Reading a nanobody interface on an AsnC family regulator

A methionine at the very beginning of the target chain offers a flexible, greasy side chain to an approaching binder. The target is an AsnC family transcriptional regulator from an Oceanospirillaceae bacterium, possibly just one domain of it, and the binder is a nanobody (VHH) of 114 residues. All structures and binding effects here are computed, not measured, and may be mistaken.

Target sequence: MACVFVQIRCNPGKTYAVADAIYEREIASELFSTSGDYDLLMKLYIPAEEDVGRFINDNLLGIEGISRSLTTLTFKAF

Starting nanobody: QVQLQESGGGLVQAGGSLRLSCAASGSVFSFDMMGWYRQAPGKQREFVAISHLRNRSYAGSVKGRFTISRDNAKNTVYLQMNSLEPEDTAVYYCNVENEDNNYWGQGTQVTVSA

Predicted structure:
């Protein structure tokens, strides 16, 4: 399993709705609101050999209010 | 020592449902990640589903039909399999992990007849 972090930028006024959708779809192990250029940070696990970009897009498909996302793969936890 | 006891496999007609269970015993540690894999004859073992905290991830071939859940008080993971197809026929293995250790069950046979 690969550990992946996704930063999510939400349209104005949509952050709680996007967070609720992520929660209800059980997409993330952890989900945080953040300061800066992005509004949410989520952590999730993806099977080895999966196309990470497609997997993330499929999980977020149909959630309204997302303007962009940034995916970061991890290799080792210290 | 940790022991994994899988149950719930069997023979079912296409369109039917089964619920698999895997109970972990003999450990004082909780498991962070619990999941299901499967292996059909002549094929490599493939990912089916995992559970980590609130994260539930599924293989594309089972998404929408299978649901993983867990009961942390019982150290048990479940796989609800609905709308079964003959292509779901395989030995299903549970897998559990914590920070230091990775354990596999012996497997349970699921057979889906046309």
């Amino acid at each position: 399993m690969a550990c992946v972090f996704v930063q999510i930028r939400c349209n104005p006024g949509k952050t709680y709705a996007v967070a609720d959708a992520i929660y209800e779809r059980e997409i993330a192990s952890e989900l945080f609101s953040t300061s800066g250029d992005y509004d949410l940070l989520m952590k999730l696990y993806i099977p080895a050999e999966e196309d990470v970009g497609r997997f993330i897009n499929d999980n977020l498909l149909g959630i309204e209010g997302i303007s962009r996302s940034l995916t970061t793969l991890t290799f080792k936890a210290f | 020592q940790v022991q994994l006891q899988e149950s719930g496999g069997g023979l079912v007609q296409a369109g039917g449902s089964l619920r698999l269970s895997c109970a972990a015993s003999g450990s004082v540690f909780s498991f962070d990640m619990m999941g299901w894999y499967r292996q059909a004859p002549g094929k490599q073992r493939e990912f089916v589903a995992i559970s980590h905290l609130r994260n539930r991830s599924y293989a594309g071939s089972v998404k929408g039909r299978f649901t993983i859940s867990r009961d942390n008080a019982k150290n048990t993971v479940y796989l609800q399999m609905n709308s079964l197809e003959p292509e779901d026929t395989a030995v299903y293995y549970c897998n559990v992990e914590n920070e230091d250790n990775n354990y596999w069950g012996q497997g349970t046979q699921v057979t889906v007849s046309a």

Residues are numbered sequentially along each chain, without an antibody numbering scheme. At the start, binder M33 in CDR1, F47 in the framework and I50 in CDR2 gather around that methionine, target M1. Binder residues 52 to 57, also in CDR2, run alongside the target's E26 to S29 stretch and reach its Y23, L44 and Y45. Each variant is built on, and compared with, the best design so far, called the template.

Variant 1. What happens with M to L at position 33 and I to V at position 50? Result: the pair is predicted to be beneficial. Binder L33 still touches target M1 and Y45, and the smaller V50 still touches M1. Elsewhere, binder E97 in CDR3 gains contact with target M1 and a hydrogen bond to its backbone, while binder N55 leaves target L44 and binder S57 loses a hydrogen bond to the target Y45 backbone. The new side chains may let M1 settle differently, but neither can be credited alone. Both enter the template.

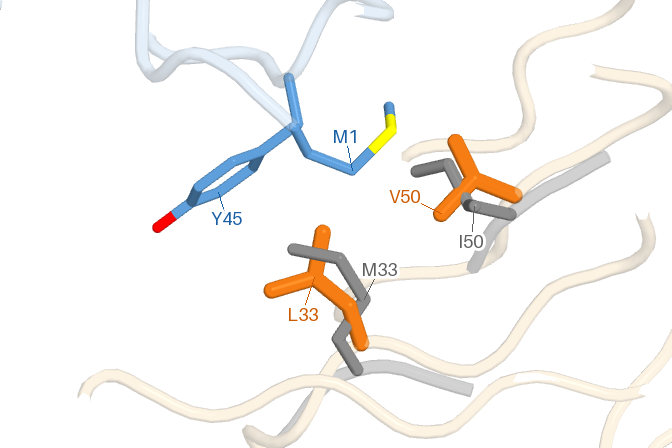
M to L at position 33 and I to V at position 50 beside target M1 and Y45, with old side chains gray, new ones orange and target residues blue. Dashes in these pictures mark polar contacts in a single prediction; the text goes by what most predictions agree on, which may be fewer bonds.

Variant 2. How does H to Y at position 52 fare? Result: it is predicted to be strongly deleterious. Binder H52 hydrogen-bonds to target S29 through both backbone and side chain, and rests against S29 and Y45. With tyrosine, no reliable binding arrangement emerges. The longer ring probably cannot fit the space or reproduce the histidine's hydrogen bond. H52 stays.

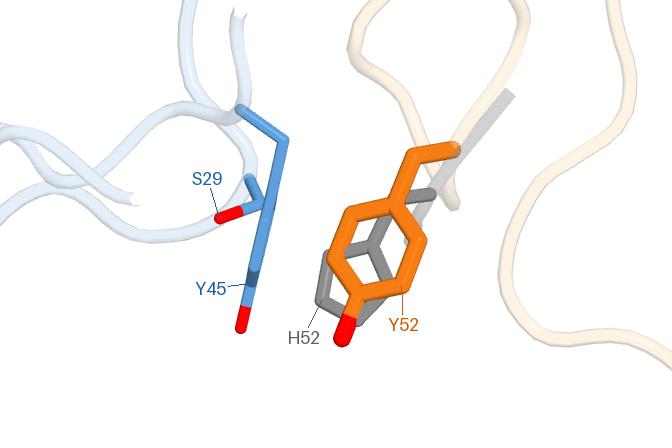
H to Y at position 52, with target S29 and Y45.

Variant 3. What follows from N to S at position 55, together with N to D at position 98? Result: the modelled interaction gets stronger. Binder S55 keeps a hydrogen bond to the target I27 backbone and contact with A28 and S29, but gives up the asparagine's bonds to the target A28 and Y45 backbones. Binder R54 trades its contact with target E26 for a hydrogen bond to Y23. Position 98, in CDR3, has no steady target contact in either form. The contacts do not readily explain the gain. Both substitutions are carried forward.

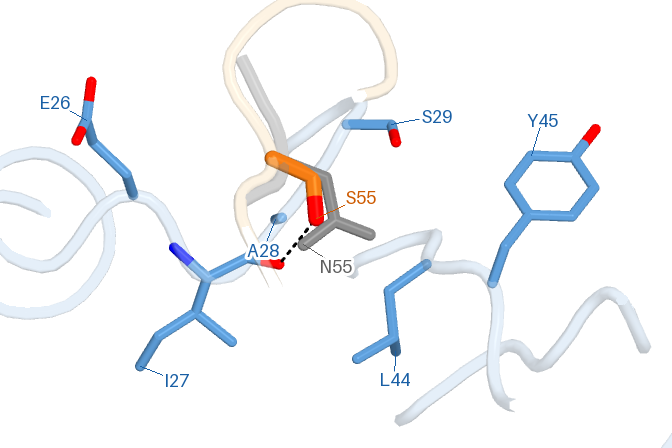
N to S at position 55, with target E26, I27, A28, S29, L44 and Y45.

Variant 4. What about S to N at position 55 on its own, leaving D98 in place? Result: the modelled interaction gets weaker. Asparagine adds hydrogen bonds to the target E26 and A28 backbones, while binder R54 returns to target E26 and loses the bond it just made to Y23. This comparison isolates position 55 and favors serine, so extra hydrogen bonds need not help. A smaller side chain may simply sit more comfortably against the target backbone. The template keeps S55.

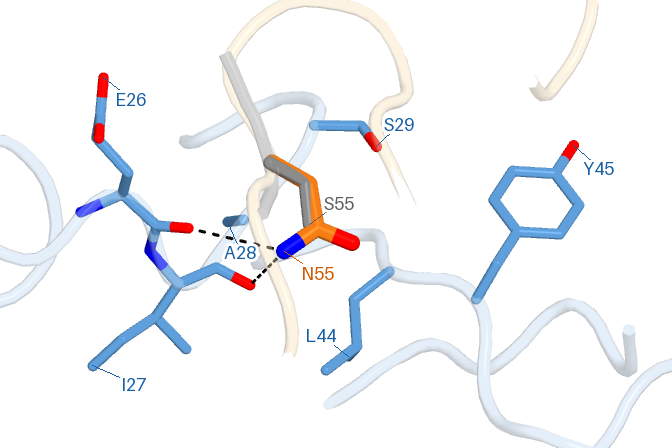
S to N at position 55, with target E26, I27, A28, S29, L44 and Y45.

Variant 5. How do L to P at position 33 and S to T at position 55 behave together? Result: a strongly deleterious effect is predicted. The binder cannot be placed with confidence, leaving no counterpart to the contacts of L33 with target M1 and Y45, or of S55 with target I27 to S29. Proline constrains the backbone, and threonine adds a branch close to it. Either could be responsible, and neither is kept.

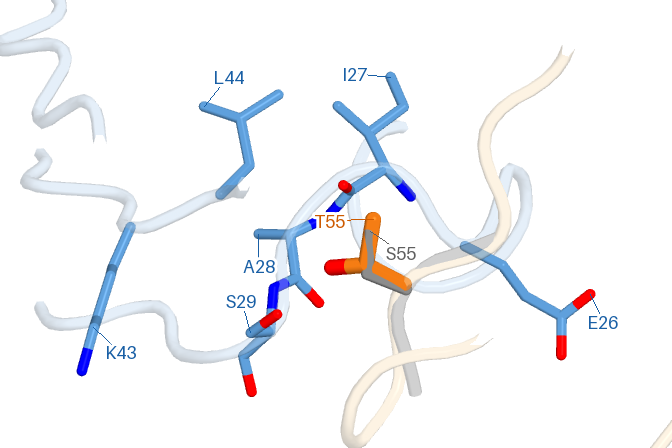
S to T at position 55, with the variant laid onto the earlier design's pose beside target E26, I27, A28, S29, K43 and L44.

Variant 6. What does E to S at position 97 do? Result: the modelled interaction becomes much weaker. Binder E97 lies against target M1 and hydrogen-bonds to its backbone, whereas serine makes no lasting contact with the target. Serine is probably too short to reach, and it lacks a charge that could suit the chain's amino end. E97 remains.

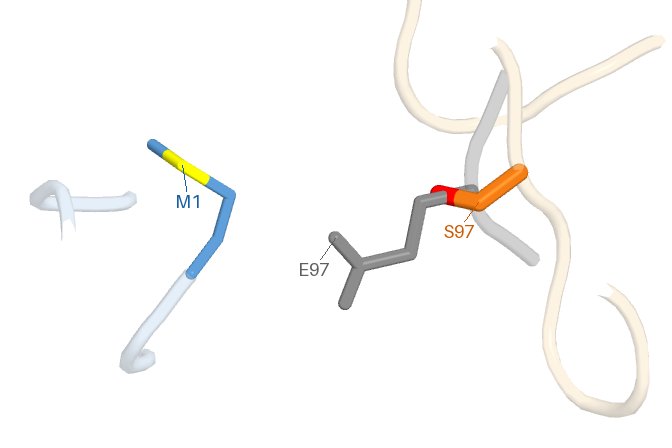
E to S at position 97, with target M1.

Variant 7. Where do L to M at position 33 and R to K at position 56 lead? Result: this combination is predicted to be deleterious. Binder M33 touches target M1 and Y45, as leucine does. Binder K56 preserves the arginine's contact and backbone-to-backbone hydrogen bond with target E26, and adds a salt bridge to it. Binder H52, however, loses its close packing with target S29. That loosening may matter more than the new charge pair, though the cost cannot be assigned to one substitution. The template is unchanged.

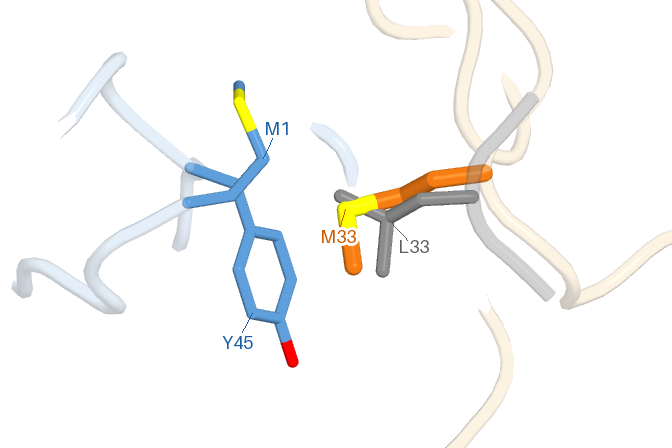
L to M at position 33, with target M1 and Y45.

Variant 8. And L to E at position 33, alone? Result: the predicted effect is strongly deleterious. Leucine nestles against target M1 and Y45, but the glutamate variant yields no trustworthy complex. A charged group is probably costly to bury between a methionine and an aromatic ring, both of which suit leucine or methionine better. L33 stays.

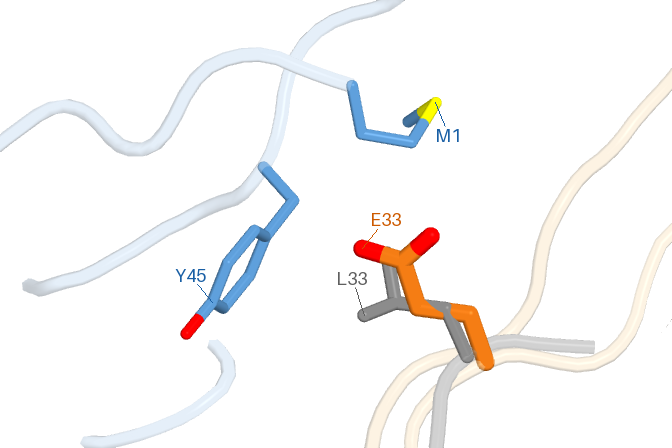
L to E at position 33, with target M1 and Y45.

Variant 9. What comes of V to F at position 50 with S to Y at position 57? Result: the modelled interaction weakens greatly. Binder F50 reaches target Y45 as well as M1. Binder S57 touches only target F55, whereas Y57 also meets target P47 and E50 and hydrogen-bonds to the latter. Despite the wider contact, one or both rings may crowd the interface and shift the binder from its preferred seat. Neither is adopted.

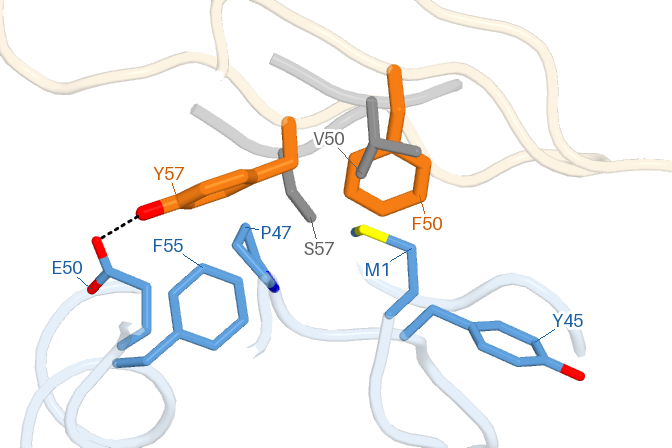
S to Y at position 57 and V to F at position 50, with target M1, Y45, P47, E50 and F55.

Variant 10. How does the binder take L to M at position 53 and S to R at position 55? Result: the pair is predicted to be strongly deleterious. In the template, L53 leans on target S29 and S55 bonds to the target I27 backbone; the variant has no dependable docked position. Arginine is a plausible cause, since even asparagine fares worse than serine here, but methionine is not tested separately. Both are dropped.

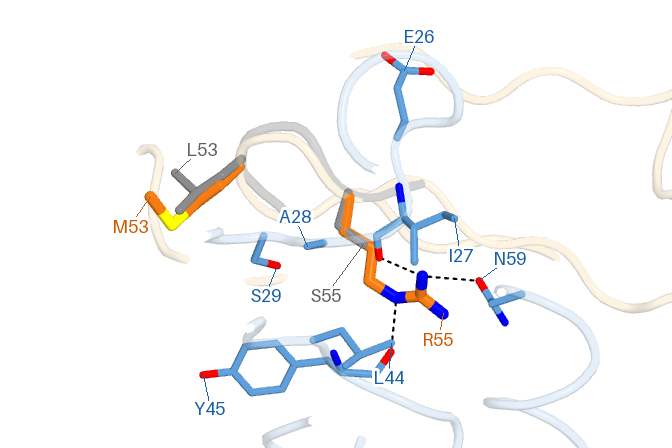
S to R at position 55 and L to M at position 53, with target E26, I27, A28, S29, L44, Y45 and N59.

Variant 11. What is the effect of L to N at position 53 and R to S at position 56? Result: a large weakening of the interaction is predicted. The modelled complex becomes too uncertain to read contacts from. Asparagine removes a hydrophobic side chain from beside target S29, and serine removes a long, positive one from beside the acidic target E26. Either loss could unsettle CDR2, and the template stands.

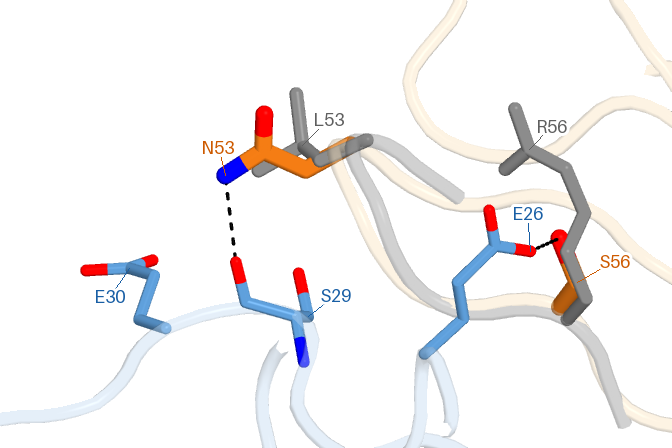
R to S at position 56 and L to N at position 53, with target E26, S29 and E30.

Variant 12. What does L to S at position 53 do by itself? Result: it is predicted to be deleterious. Serine touches target S29 just as leucine does, so the contacts alone do not explain the difference. A larger nonpolar side chain may cover this spot better or help hold the loop's shape. L53 is retained.

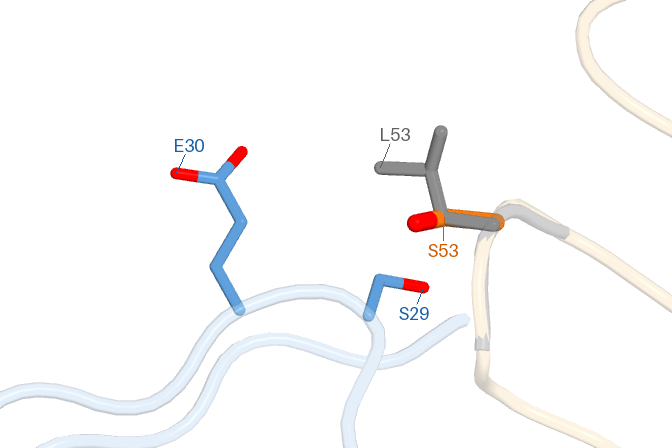
L to S at position 53, with target S29 and E30.

Variant 13. How does S to Q at position 57 turn out? Result: the modelled interaction gets much stronger. Binder Q57 keeps the serine's contact with target F55 and adds hydrogen bonds to the target I27 backbone and to target N59. Binder R54 again exchanges a bond to target Y23 for contact with E26. Glutamine seems to have the reach and the amide group to link the target's loop with its neighboring helix. Q57 joins the template.

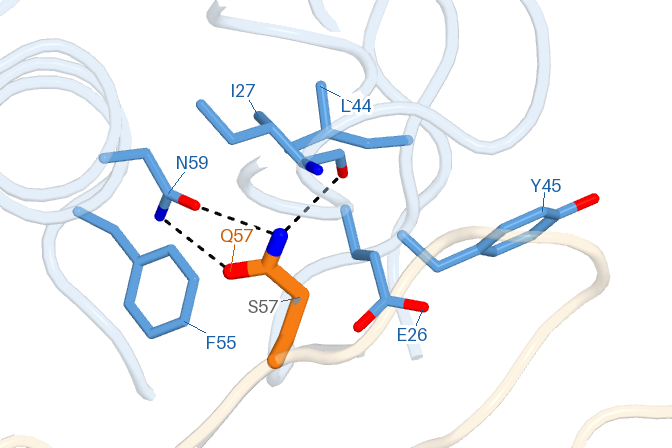
S to Q at position 57, with target E26, I27, L44, Y45, F55 and N59.

Variant 14. What happens next door, with Y to W at position 58? Result: a deleterious effect is predicted. Either ring only grazes target F55, so the contacts offer no explanation. The bulkier tryptophan might disturb the binder's own packing. Y58 stays.

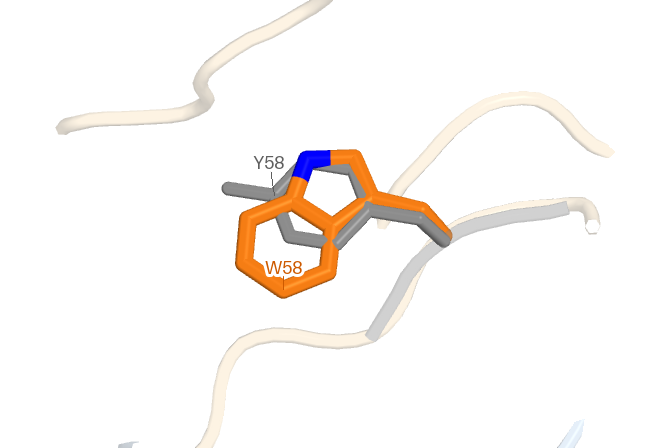
Y to W at position 58, with no target residue close enough to be drawn.

Variant 15. What about L to F at position 53? Result: the substitution is predicted to be neutral. Phenylalanine rests on target S29 as leucine does, and binder S55 gains a backbone-to-backbone hydrogen bond with target A28. Taken with the serine variant, this suggests that nonpolar bulk matters here more than exact shape. The template keeps leucine.

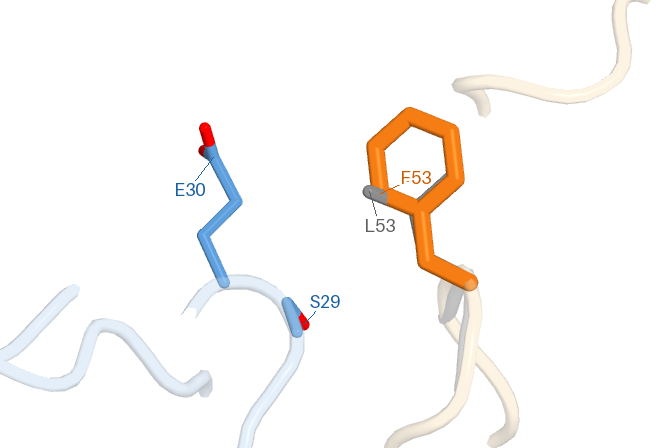
L to F at position 53, with target S29 and E30.

Variant 16. How do S to N at position 55 and Q to F at position 57 fare? Result: the modelled interaction is far weaker. Binder N55 adds bonds to the target A28 and Y45 backbones, while binder R54 loses contact with target E26. Binder F57 lies against target I46, P47, E50 and F55, but cannot make the glutamine's hydrogen bonds to target I27 and N59. Losing them probably contributes, although N55 is also unfavorable in variant 4. Neither substitution is kept.

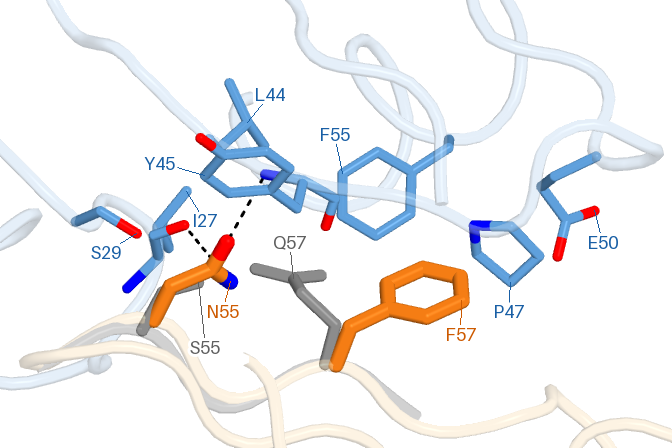
S to N at position 55 and Q to F at position 57, with target I27, S29, L44, Y45, P47, E50 and F55.

The best design overall is variant 13, carrying L33, V50, S55, Q57 and D98. Its interface is modelled with confidence, and it is predicted to bind far better than the starting nanobody.

Final nanobody: QVQLQESGGGLVQAGGSLRLSCAASGSVFSFDLMGWYRQAPGKQREFVAVSHLRSRQYAGSVKGRFTISRDNAKNTVYLQMNSLEPEDTAVYYCNVEDEDNNYWGQGTQVTVSA

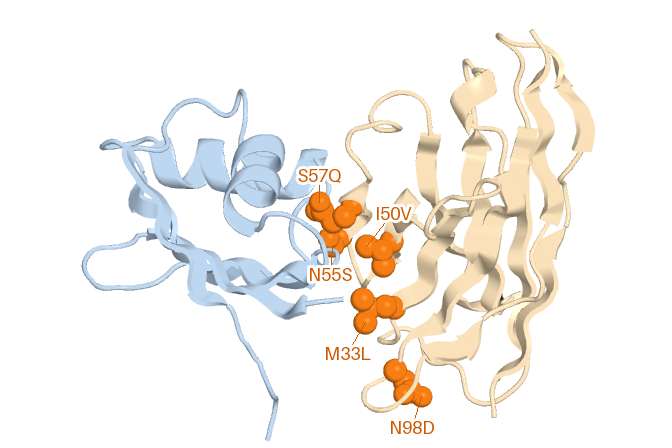
The whole final complex, with the target pale blue, the binder pale orange and the side chains that differ from the start as orange spheres.

For this target, the predictions favor a nonpolar cradle around its M1, supplied by binder L33, F47 and V50, with binder E97 reaching the M1 backbone. Along the target's E26 to S29 stretch they favor histidine at binder position 52, leucine or phenylalanine at 53, a small serine at 55, and glutamine at 57 to bridge target I27 and N59. Binder R54 and R56 cover target Y23 and E26, though neither is varied alone, and D98 has no demonstrated role.

The predictions argue against glutamate at binder position 33, tyrosine at 52, serine at 53 or 97, asparagine at 55 and tryptophan at 58. Aromatic rings at 50 and 57, and threonine or arginine at 55, are suspect too, but appear only in paired substitutions. Overall, they favor side chains of fitting size and well-placed hydrogen bonds over simply touching more of the target.